Reading the interface between a minibinder and ScpB

The binder covers a stretch of ScpB where helices and neighbouring loops present leucine, isoleucine and aromatic side chains, with lysine, arginine and glutamate among them. The target is the SMC-Scp complex subunit ScpB from Thermodesulfobacteriota, and the design is a helical minibinder of 87 residues. Every structure and every effect on binding here is computed, not measured.

Target sequence: MEKSRIKKIIEAVIFASESPVSPASLKSGLPELSSEDIAAAFNEVSNEWNGMDRGFELVKVAGGYQFRTKKEFTEDITGFNKKIKKLRLSKAALEVLAISAYQQPLTKADIEEIRGVDSSAVVNLLMERGMLEICGRKDVPGRPFLYKTTEEFLQTFGMENLSDLPTLKEIEEIEKDLGAEPTLLRPEPETPEPQPEGDDASTPRPDNSQPRDGAENS

Starting binder: MKEEFKKLLKLLKKVKNEKELKELIKAAKEFVEKYFKDEEDKKELFEFLDDFYDFFLKSLKKGKKSLRKAFTYFLEFYLLFKLFLNQ

This is the structural model for those sequences.
């Protein structure tokens, strides 16, 4: 195989790869080439790319090679993406996320009871985007899936944990007539401990026979 | 920020008429003004609050007050607020 063709193949493979490309992985994909030919071609490709005055460079990371944009253009790229690729969430998606963040773990039926409409499509969309995930099944007839928010949700909204949201007590005082199970996830530790996880002695049932004032404490 | 949003939630719980709803929206818009300088971000958050106003006002006129739905709607506002701050 001609030397110039080997270099082009290596460039194309590195460009197309989502992860750094190691000499070992190139040897596996190009077994007809000696390890010396692969190493020599890598050095030439690296020298040629890094000798150019371009917007990106070939770097060695994690024992392999990867194309990267140069650090000096980070703000230009971020600004471009902010103008074009700003994340948009529908009103329905925000509503389901708000409900889920405070009531997790919860079922689709729990979400739908609060929203008053079918939520399957929105839940599936949020799972596809990585904002919600299945975390188990509820121990009731039918064994429906339980859902919770994810690390991707926290990262997207710039939060370290769910405690960055208002306390669960304030929500439970309003939601007491929903019959929802108290969440297994406690709010971040607050100095005054509420009754355990909003599961106090008067835990509301799913009916309207318990409409009364919420807990007076926040 | 979290404490300021809690104050807005307390105002929300007390809303019984259009005057109190206008006071809540004004306070919420002042909250947005405190944290945002970008006019496009502020415009979108204000439009969300205006949509909330219309939603809640219709509920009041029908003699129905749903603290549950209003509270959820305000949590959506806060999530949108956080999303915009992080972007």
């Amino acid at each position: 195989m001609e030397k110039s063709r080997i270099k082009k193949i290596i460039e194309a493979v590195i460009f197309a790869s989502e992860s750094p490309v190691s000499p070992a992985s190139l040897k596996s994909g190009l077994p007809e080439l000696s390890s010396e030919d692969i190493a020599a071609a890598f050095n030439e490709v690296s020298n040629e790319w890094n000798g150019m005055d371009r917007g990106f460079e070939l770097v060695k990371v994690a024992g392999g090679y990867q194309f990267r944009t140069k650090k000096e253009f980070t703000e230009d790229i971020t600004g471009f993406n902010k103008k074009i690729k700003k994340l948009r969430l529908s009103k329905a998606a925000l509503e389901v996320l708000a409900i889920s963040a405070y009531q997790q773990p919860l079922t689709k039926a729990d979400i739908e009871e609060i929203r008053g409409v079918d939520s399957s499509a929105v839940v599936n969309l949020l799972m596809e985007r990585g904002m919600l995930e299945i975390c188990g099944r509820k121990d009731v007839p039918g064994r429906p899936f339980l859902y919770k928010t994810t690390e991707e949700f926290l990262q997207t909204f710039g939060m370290e944990n769910l405690s960055d949201l208002p306390t669960l007590k304030e929500i439970e005082e309003i939601e007491k007539d929903l019959g929802a199970e108290p969440t297994l996830l406690r709010p971040e530790p607050e100095t005054p401990e509420p009754q355990p996880e909003g599961d106090d002695a008067s835990t509301p049932r799913p009916d309207n026979s318990q409409p009364r004032d919420g807990a007076e404490n926040s | 920020m979290k404490e300021e949003f809690k104050k807005l939630l307390k105002l929300l719980k007390k809303v019984k008429n259009e005057k109190e709803l206008k006071e809540l929206i004004k306070a919420a818009k002042e909250f947005v003004e405190k944290y945002f300088k970008d006019e496009e971000d502020k415009k979108e958050l204000f439009e969300f609050l205006d949509d909330f106003y219309d939603f809640f006002l219709k509920s009041l006129k029908k003699g129905k007050k749903s603290l549950r739905k209003a509270f959820t709607y305000f949590l959506e506002f806060y999530l949108l607020f956080k999303l915009f701050l992080n972007q």

Each candidate is built from the running best and compared with it, and its replacements carry forward only if it comes out ahead.

The first candidate is E44L/F71W, and the prediction is a setback. Binder E44, on helix 3, forms salt bridges with target K86 and R88, whereas leucine finds no lasting partner. On helix 4, tryptophan meets the same target I171 and I174 as binder F71, but the pose moves. Losing an acid beside a basic loop is a plausible cost, though the larger ring may contribute.

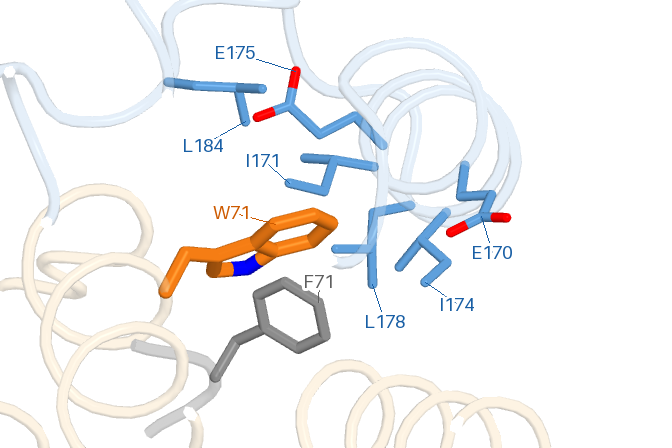
F71W near target I171 and I174, with the old side chain gray, the new one orange and target residues blue. Only one of the repeated predictions is pictured each time, with dashes for its possible hydrogen bonds; the text counts only contacts that most of the models share.

Set against the running best, K6N/L79V is predicted to be far worse. Binder L79 reaches target L97, A98, F153, F157 and L165. The shorter valine keeps A98 and F157 and picks up target L94, but misses the rest. Binder N6 only grazes target P166, where lysine lay against E170, and the shifted binder loses the salt bridge from its E76 to target K91. I suspect an underfilled hydrophobic pocket.

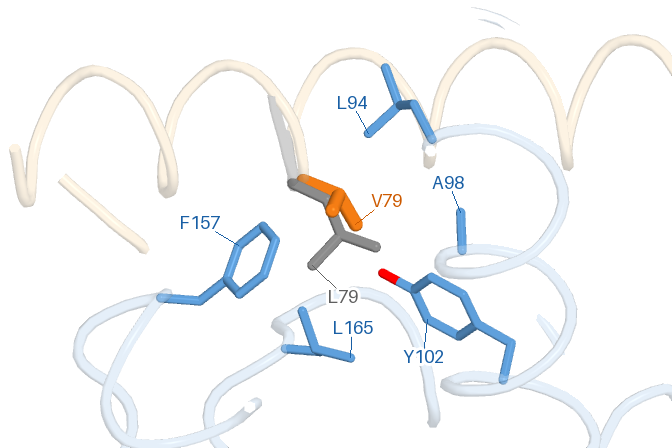
L79V among target L94, A98, F157 and L165, with the old binder laid onto the new pose.

The sequence containing K13E/K82P is expected to bind much more loosely. Binder K13 and K82 originally rest on target I174 and F157, but the variant cannot be placed reliably, so there are no new contacts to read. Proline lacks a backbone amide hydrogen and may disrupt helix 4, while glutamate may suit the target's acidic neighbourhood poorly.

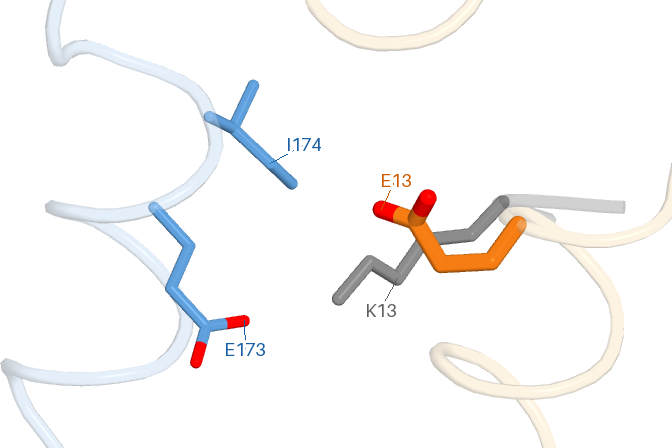
K13E beside target E173 and I174, with the variant laid onto the earlier design's pose.

Per the model, F71M/L83V probably impairs recognition of the target severely. Binder M71 keeps target I174 but lets go of I171, and binder V83 keeps target F157 but lets go of T156. The pose changes, and binder Q87 loses its hydrogen bond to the backbone of target L87. Both side chains are smaller, so thinner packing along helix 4 is a reasonable explanation.

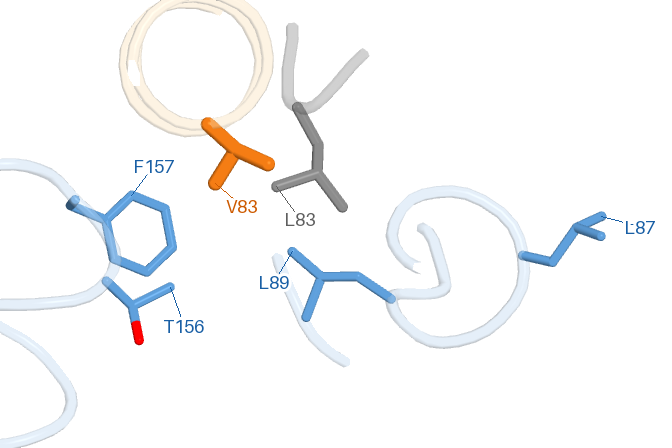
L83V with target L87, L89, T156 and F157.

A quick look at the prediction for R68E/K82M suggests it helps binding. Binder R68 gives up a salt bridge with target E175, and the glutamate only brushes target L168. Binder M82 has just a light touch on target F157 and G158, where lysine packed against F157. The benefit may lie in the altered pose: binder L9 and K13 gain target I171, and K13 also reaches L184, while binder K2 and K6 lose their holds on target S163 and E170. Both replacements enter the running best.

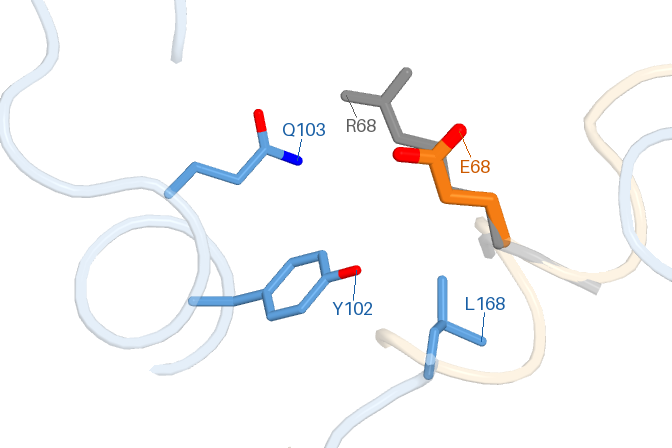
R68E near target Y102, Q103 and L168, with the old binder laid onto the new pose.

When you put L60I/K65V into the binder, predicted affinity rises. Neither position, on helix 3 and in the following loop, touches the target consistently before or after, and binder K13 loses target L184, so the contacts do not explain the gain. Both replacements are kept. In this new running best, binder E68 hydrogen bonds to target Q103, and binder F71 lies against target Y102, P166, T167 and L168.

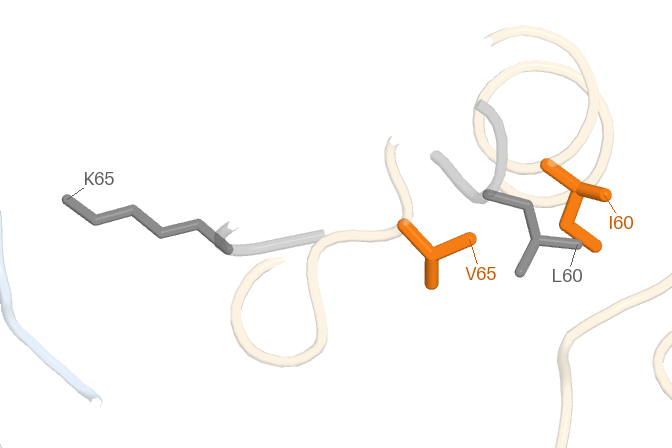
L60I and K65V, with the old binder laid onto the new pose and no target residue close enough to draw.

For L9R/E68K, the computed verdict is a step backward. On helix 1, binder L9 packs against target I171; arginine instead meets P166 and forms a salt bridge with E170. Binder K68 loses the glutamate's bond to target Q103 and finds no steady substitute. As the pose moves, binder K10 and K13 come off target I174 and I171. The new ion pair apparently does not repay these losses.

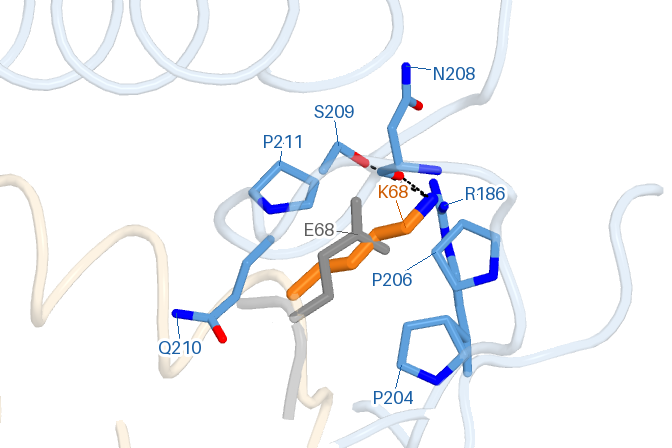
E68K near target R186, P204 and P206, with the old binder laid onto the new pose.

Compared with the running best, L80R/F84L comes out worse in the model. Binder R80 still lies against target L94, as leucine did, and L84 grazes target K86, where F84 had no stable contact. Nearby, binder F48 and E76 lose their packing on target K91 and L94. A charge next to a hydrophobic side chain is the likelier problem, although F84 could also matter to the binder's own fold.

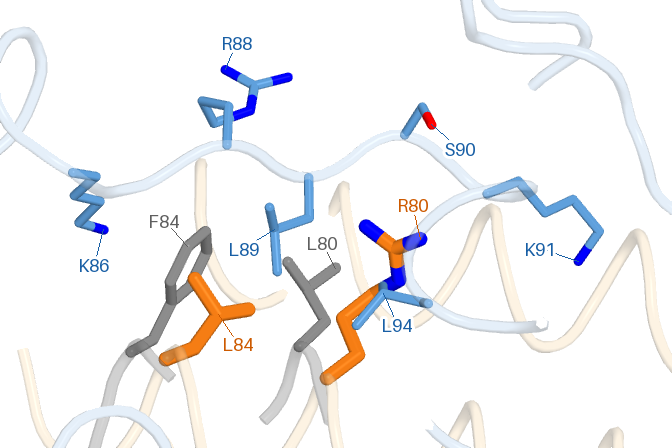
L80R and F84L with target K86, R88, K91 and L94.

The sequence carrying K6L/E76L is predicted to hold the target far more loosely. Binder E76 sits close to the like charge of target E95, but also forms a salt bridge with target K91. Leucine preserves the packing on target L94 and E95 while removing both the repulsion and the bridge. Binder L6 rests more fully on target E170 than lysine did, and binder K13 leaves target I171 and E175. My inference is that the bridge is worth more than the repulsion costs.

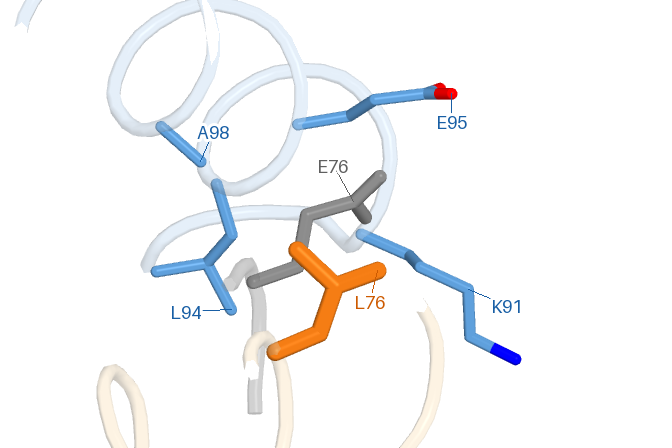
E76L with target K91, L94, E95 and A98.

According to the model, L79I/N86H probably weakens recognition. Binder I79 keeps target A98 and F157 but trades L97 and F153 for L94, much as valine did. A side chain branched close to the backbone may not reach as far into this pocket. Binder H86 stays against target F157 and G158, but lacks the asparagine's hydrogen bonds to the backbone of target Q155 and T156. Either loss could account for the result.

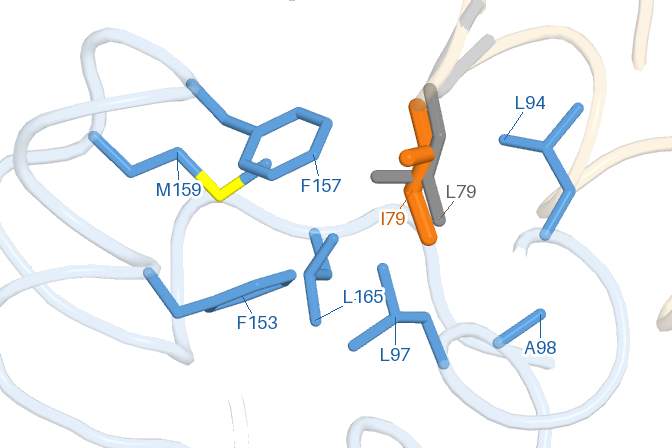
L79I among target L94, L97, A98, F153 and F157.

On a quick reading of the prediction, F71Y/L80Q seems to hurt binding. Binder Y71 retains the phenylalanine's partners and adds a hydrogen bond to the backbone of target P166, while binder Q80 remains on target L94. However, the pose shifts, and binder F74 and L75 lose target P166 and Y102, respectively. As with arginine, a polar residue at binder position 80 may be unwelcome, though the tyrosine could share the blame.

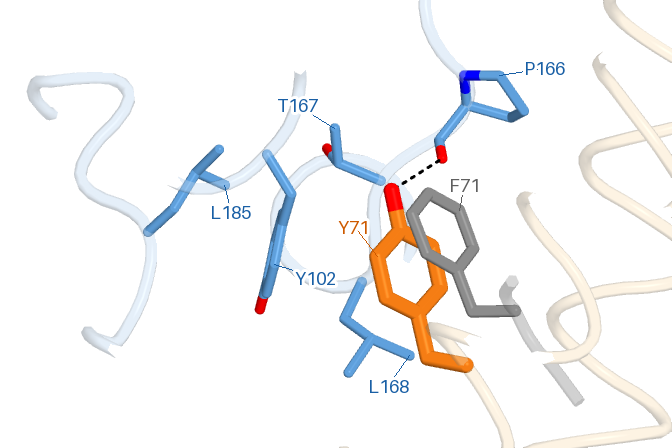
F71Y with target Y102, P166, T167 and L168.

Put L75W/Y78W into the binder and modelled affinity falls sharply. Binder W75 keeps target Y102 and P166 and adds L165. Binder W78 holds only target L165, losing the tyrosine's contact with P166 and its hydrogen bond to the backbone of D164. Binder F71 and F74 also come away from target P166. Bulky rings a helical turn apart probably crowd this target loop.

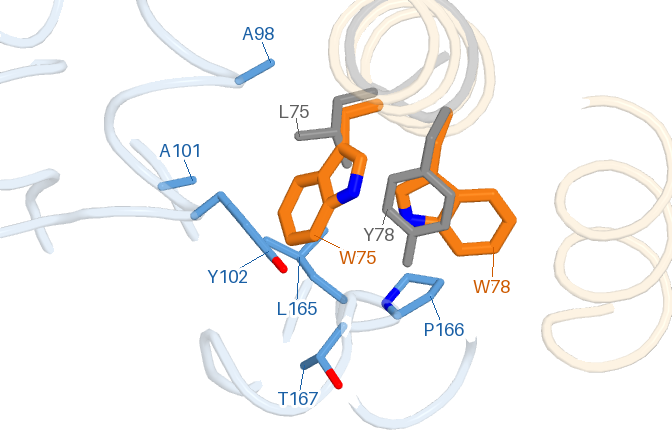
L75W and Y78W near target Y102, L165 and P166, with the old binder laid onto the new pose.

In short, L67Y/M82Y is a predicted setback. Binder L67 rests on target L168, whereas tyrosine reaches target L184 and hydrogen bonds to T183. Binder Y82 only skims target F157, much like methionine. Giving up the leucine pairing may cost more than the new contacts return, but the contacts alone do not settle it.

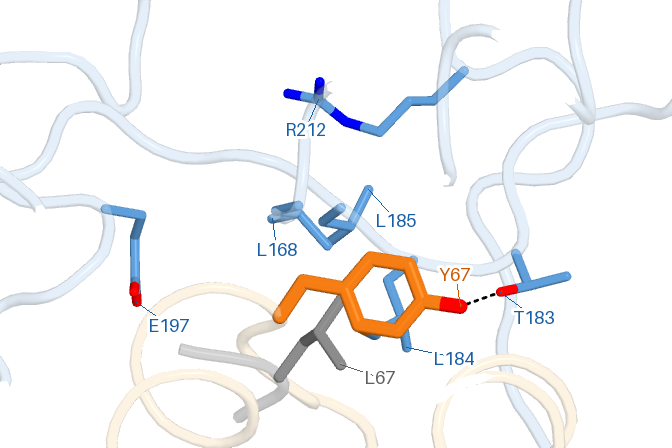
L67Y with target L168, T183, L184 and L185.

Against the running best, L67Y/L79I is computed to be far worse. Binder Y67 again leaves target L168, now merely brushing P182, T183 and L184, and binder I79 again misses target L97 and F153. The pose also moves, taking binder F71 and F74 off target P166. Each replacement has appeared in a milder loss with another partner, so their costs may add up, though neither is tested alone.

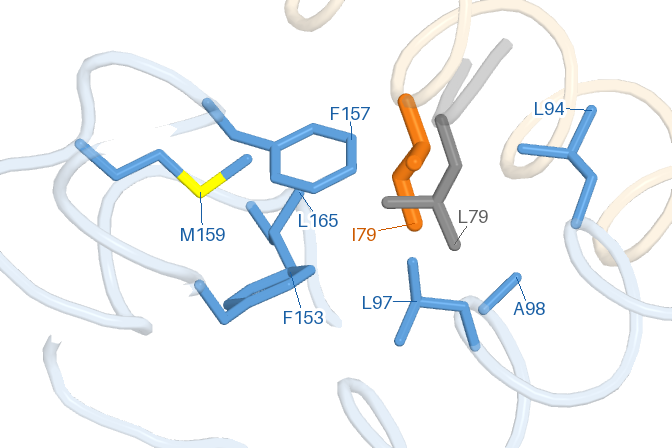
L79I with target L97, A98, F153, F157 and L165.

The sequence with V15I/F48Y is expected to bind less tightly. Binder position 15 lies in a loop and has no regular target contact with either side chain. On helix 3, binder Y48 lies against target K91 just as phenylalanine does. Binder K13 gains a salt bridge with target E175, but binder Y73 loses target K91 and binder E76 loses target L94. The added hydroxyl may unsettle the packing around that lysine.

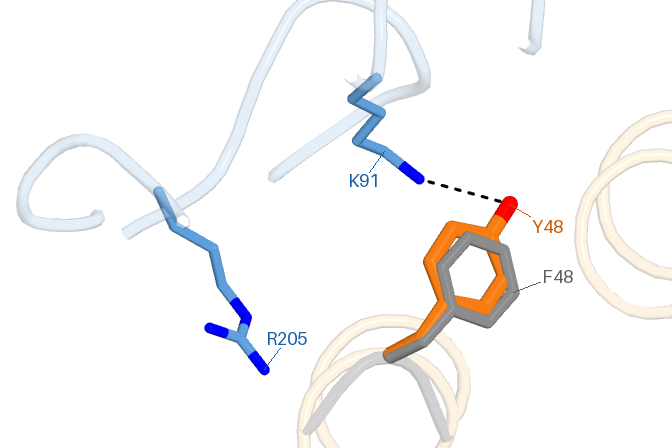
F48Y beside target K91 and R205, with the old binder laid onto the new pose.

Going by the model, K69V/E76Y probably damages recognition badly. Binder V69 drops the lysine's faint contact with target I114. Binder Y76 keeps target L94 and E95 and adds A98, but cannot form the salt bridge to target K91, which also loses binder Y73. Both uncharged residues tried at position 76 accompany large losses, which strengthens the case for an acid there.

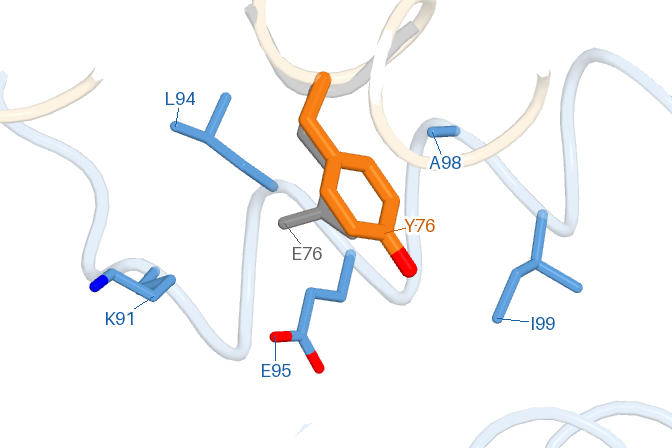
E76Y with target K91, L94, E95, A98 and I99.

A quick pass over L9Y/L83M shows a heavy predicted loss of binding. Binder M83 keeps the leucine's contacts with target L87, L89 and F157 and adds T156. Binder Y9, however, leaves target I171 and hardly reaches I174, while binder K10 and K13 lose their packing on that same target helix. The visible damage centres on binder helix 1, which points toward the tyrosine without clearing the methionine.

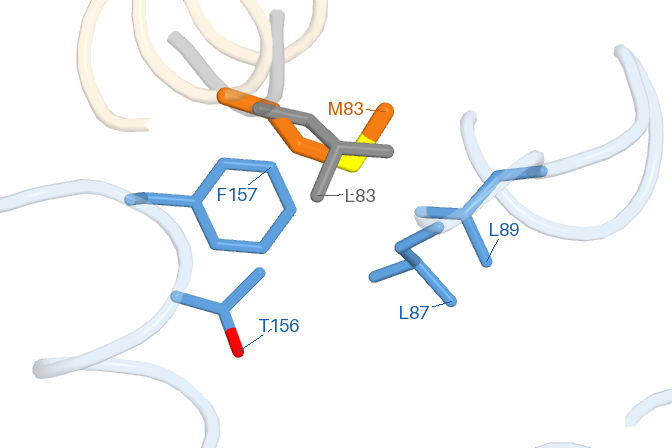
L83M with target L87, L89, T156 and F157.

With L83H/N86H in the binder, computed affinity falls. Binder H83 keeps target F157 and hydrogen bonds to the backbone of T156, but abandons target L87 and L89. Binder H86 retains target G158 and the backbone bond to Q155, losing T156 and F157. Binder Q87 also releases target K86 and L87. The polar rings seem to fit these loops less well than leucine and asparagine, despite a new salt bridge from binder D41 to target K82.

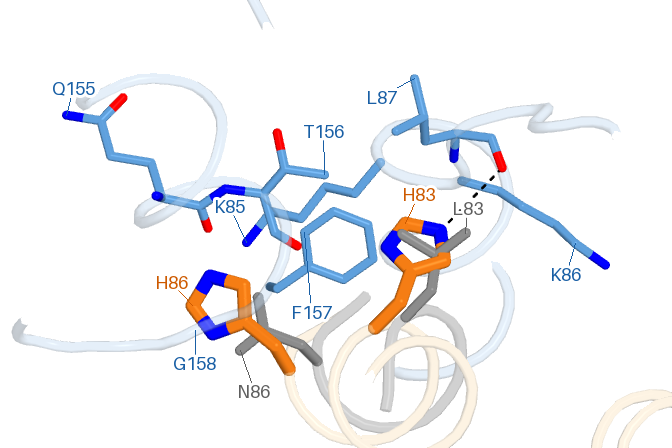
L83H and N86H with target L87, Q155, T156, F157 and G158.

The best design overall is the starting binder plus L60I/K65V/R68E/K82M. It is predicted to bind better than the start, and its interface is modelled with confidence.

Final binder: MKEEFKKLLKLLKKVKNEKELKELIKAAKEFVEKYFKDEEDKKELFEFLDDFYDFFLKSIKKGKVSLEKAFTYFLEFYLLFMLFLNQ

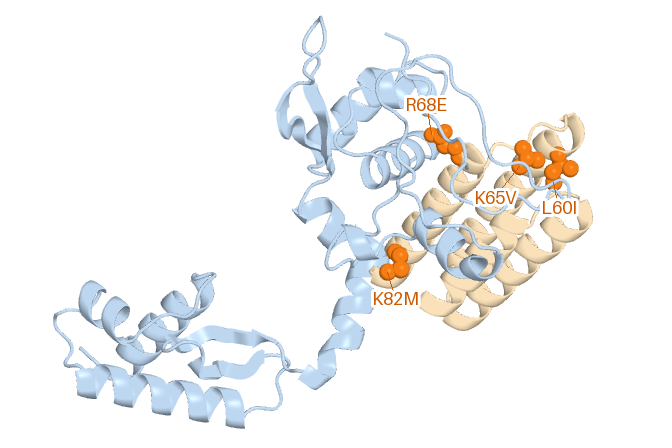
The whole final complex, with the target pale blue, the binder pale orange and the side chains that differ from the start as orange spheres.

Because the replacements come in pairs, preferences at single positions remain inferences. The predictions favor an interface carried by binder helix 4, with leucines matched to the target's hydrophobic surface: binder L79 against target L97, A98, F153 and F157, binder L80 against target L94, binder L83 against target L87, L89 and F157, and binder L67 against target L168. Binder F71, F74, L75 and Y78 gather around target P166, while binder L9, K10 and K13 cover target I171 and I174 from helix 1.

Among polar contacts, the predictions favor acids at binder positions 41, 44 and 76, facing target K86, R88 and K91, along with binder N86 and Q87 bonding to the target's backbone. They also favor binder E68, near target Q103, together with M82, and the pair I60 and V65 away from the interface. They disfavor valine or isoleucine at binder position 79, polar residues at 80 and 83, an uncharged residue at 76, proline within helix 4, and larger rings where the existing side chains already fit. An extra hydrogen bond or salt bridge is no assurance of better predicted binding when established packing is lost along with it.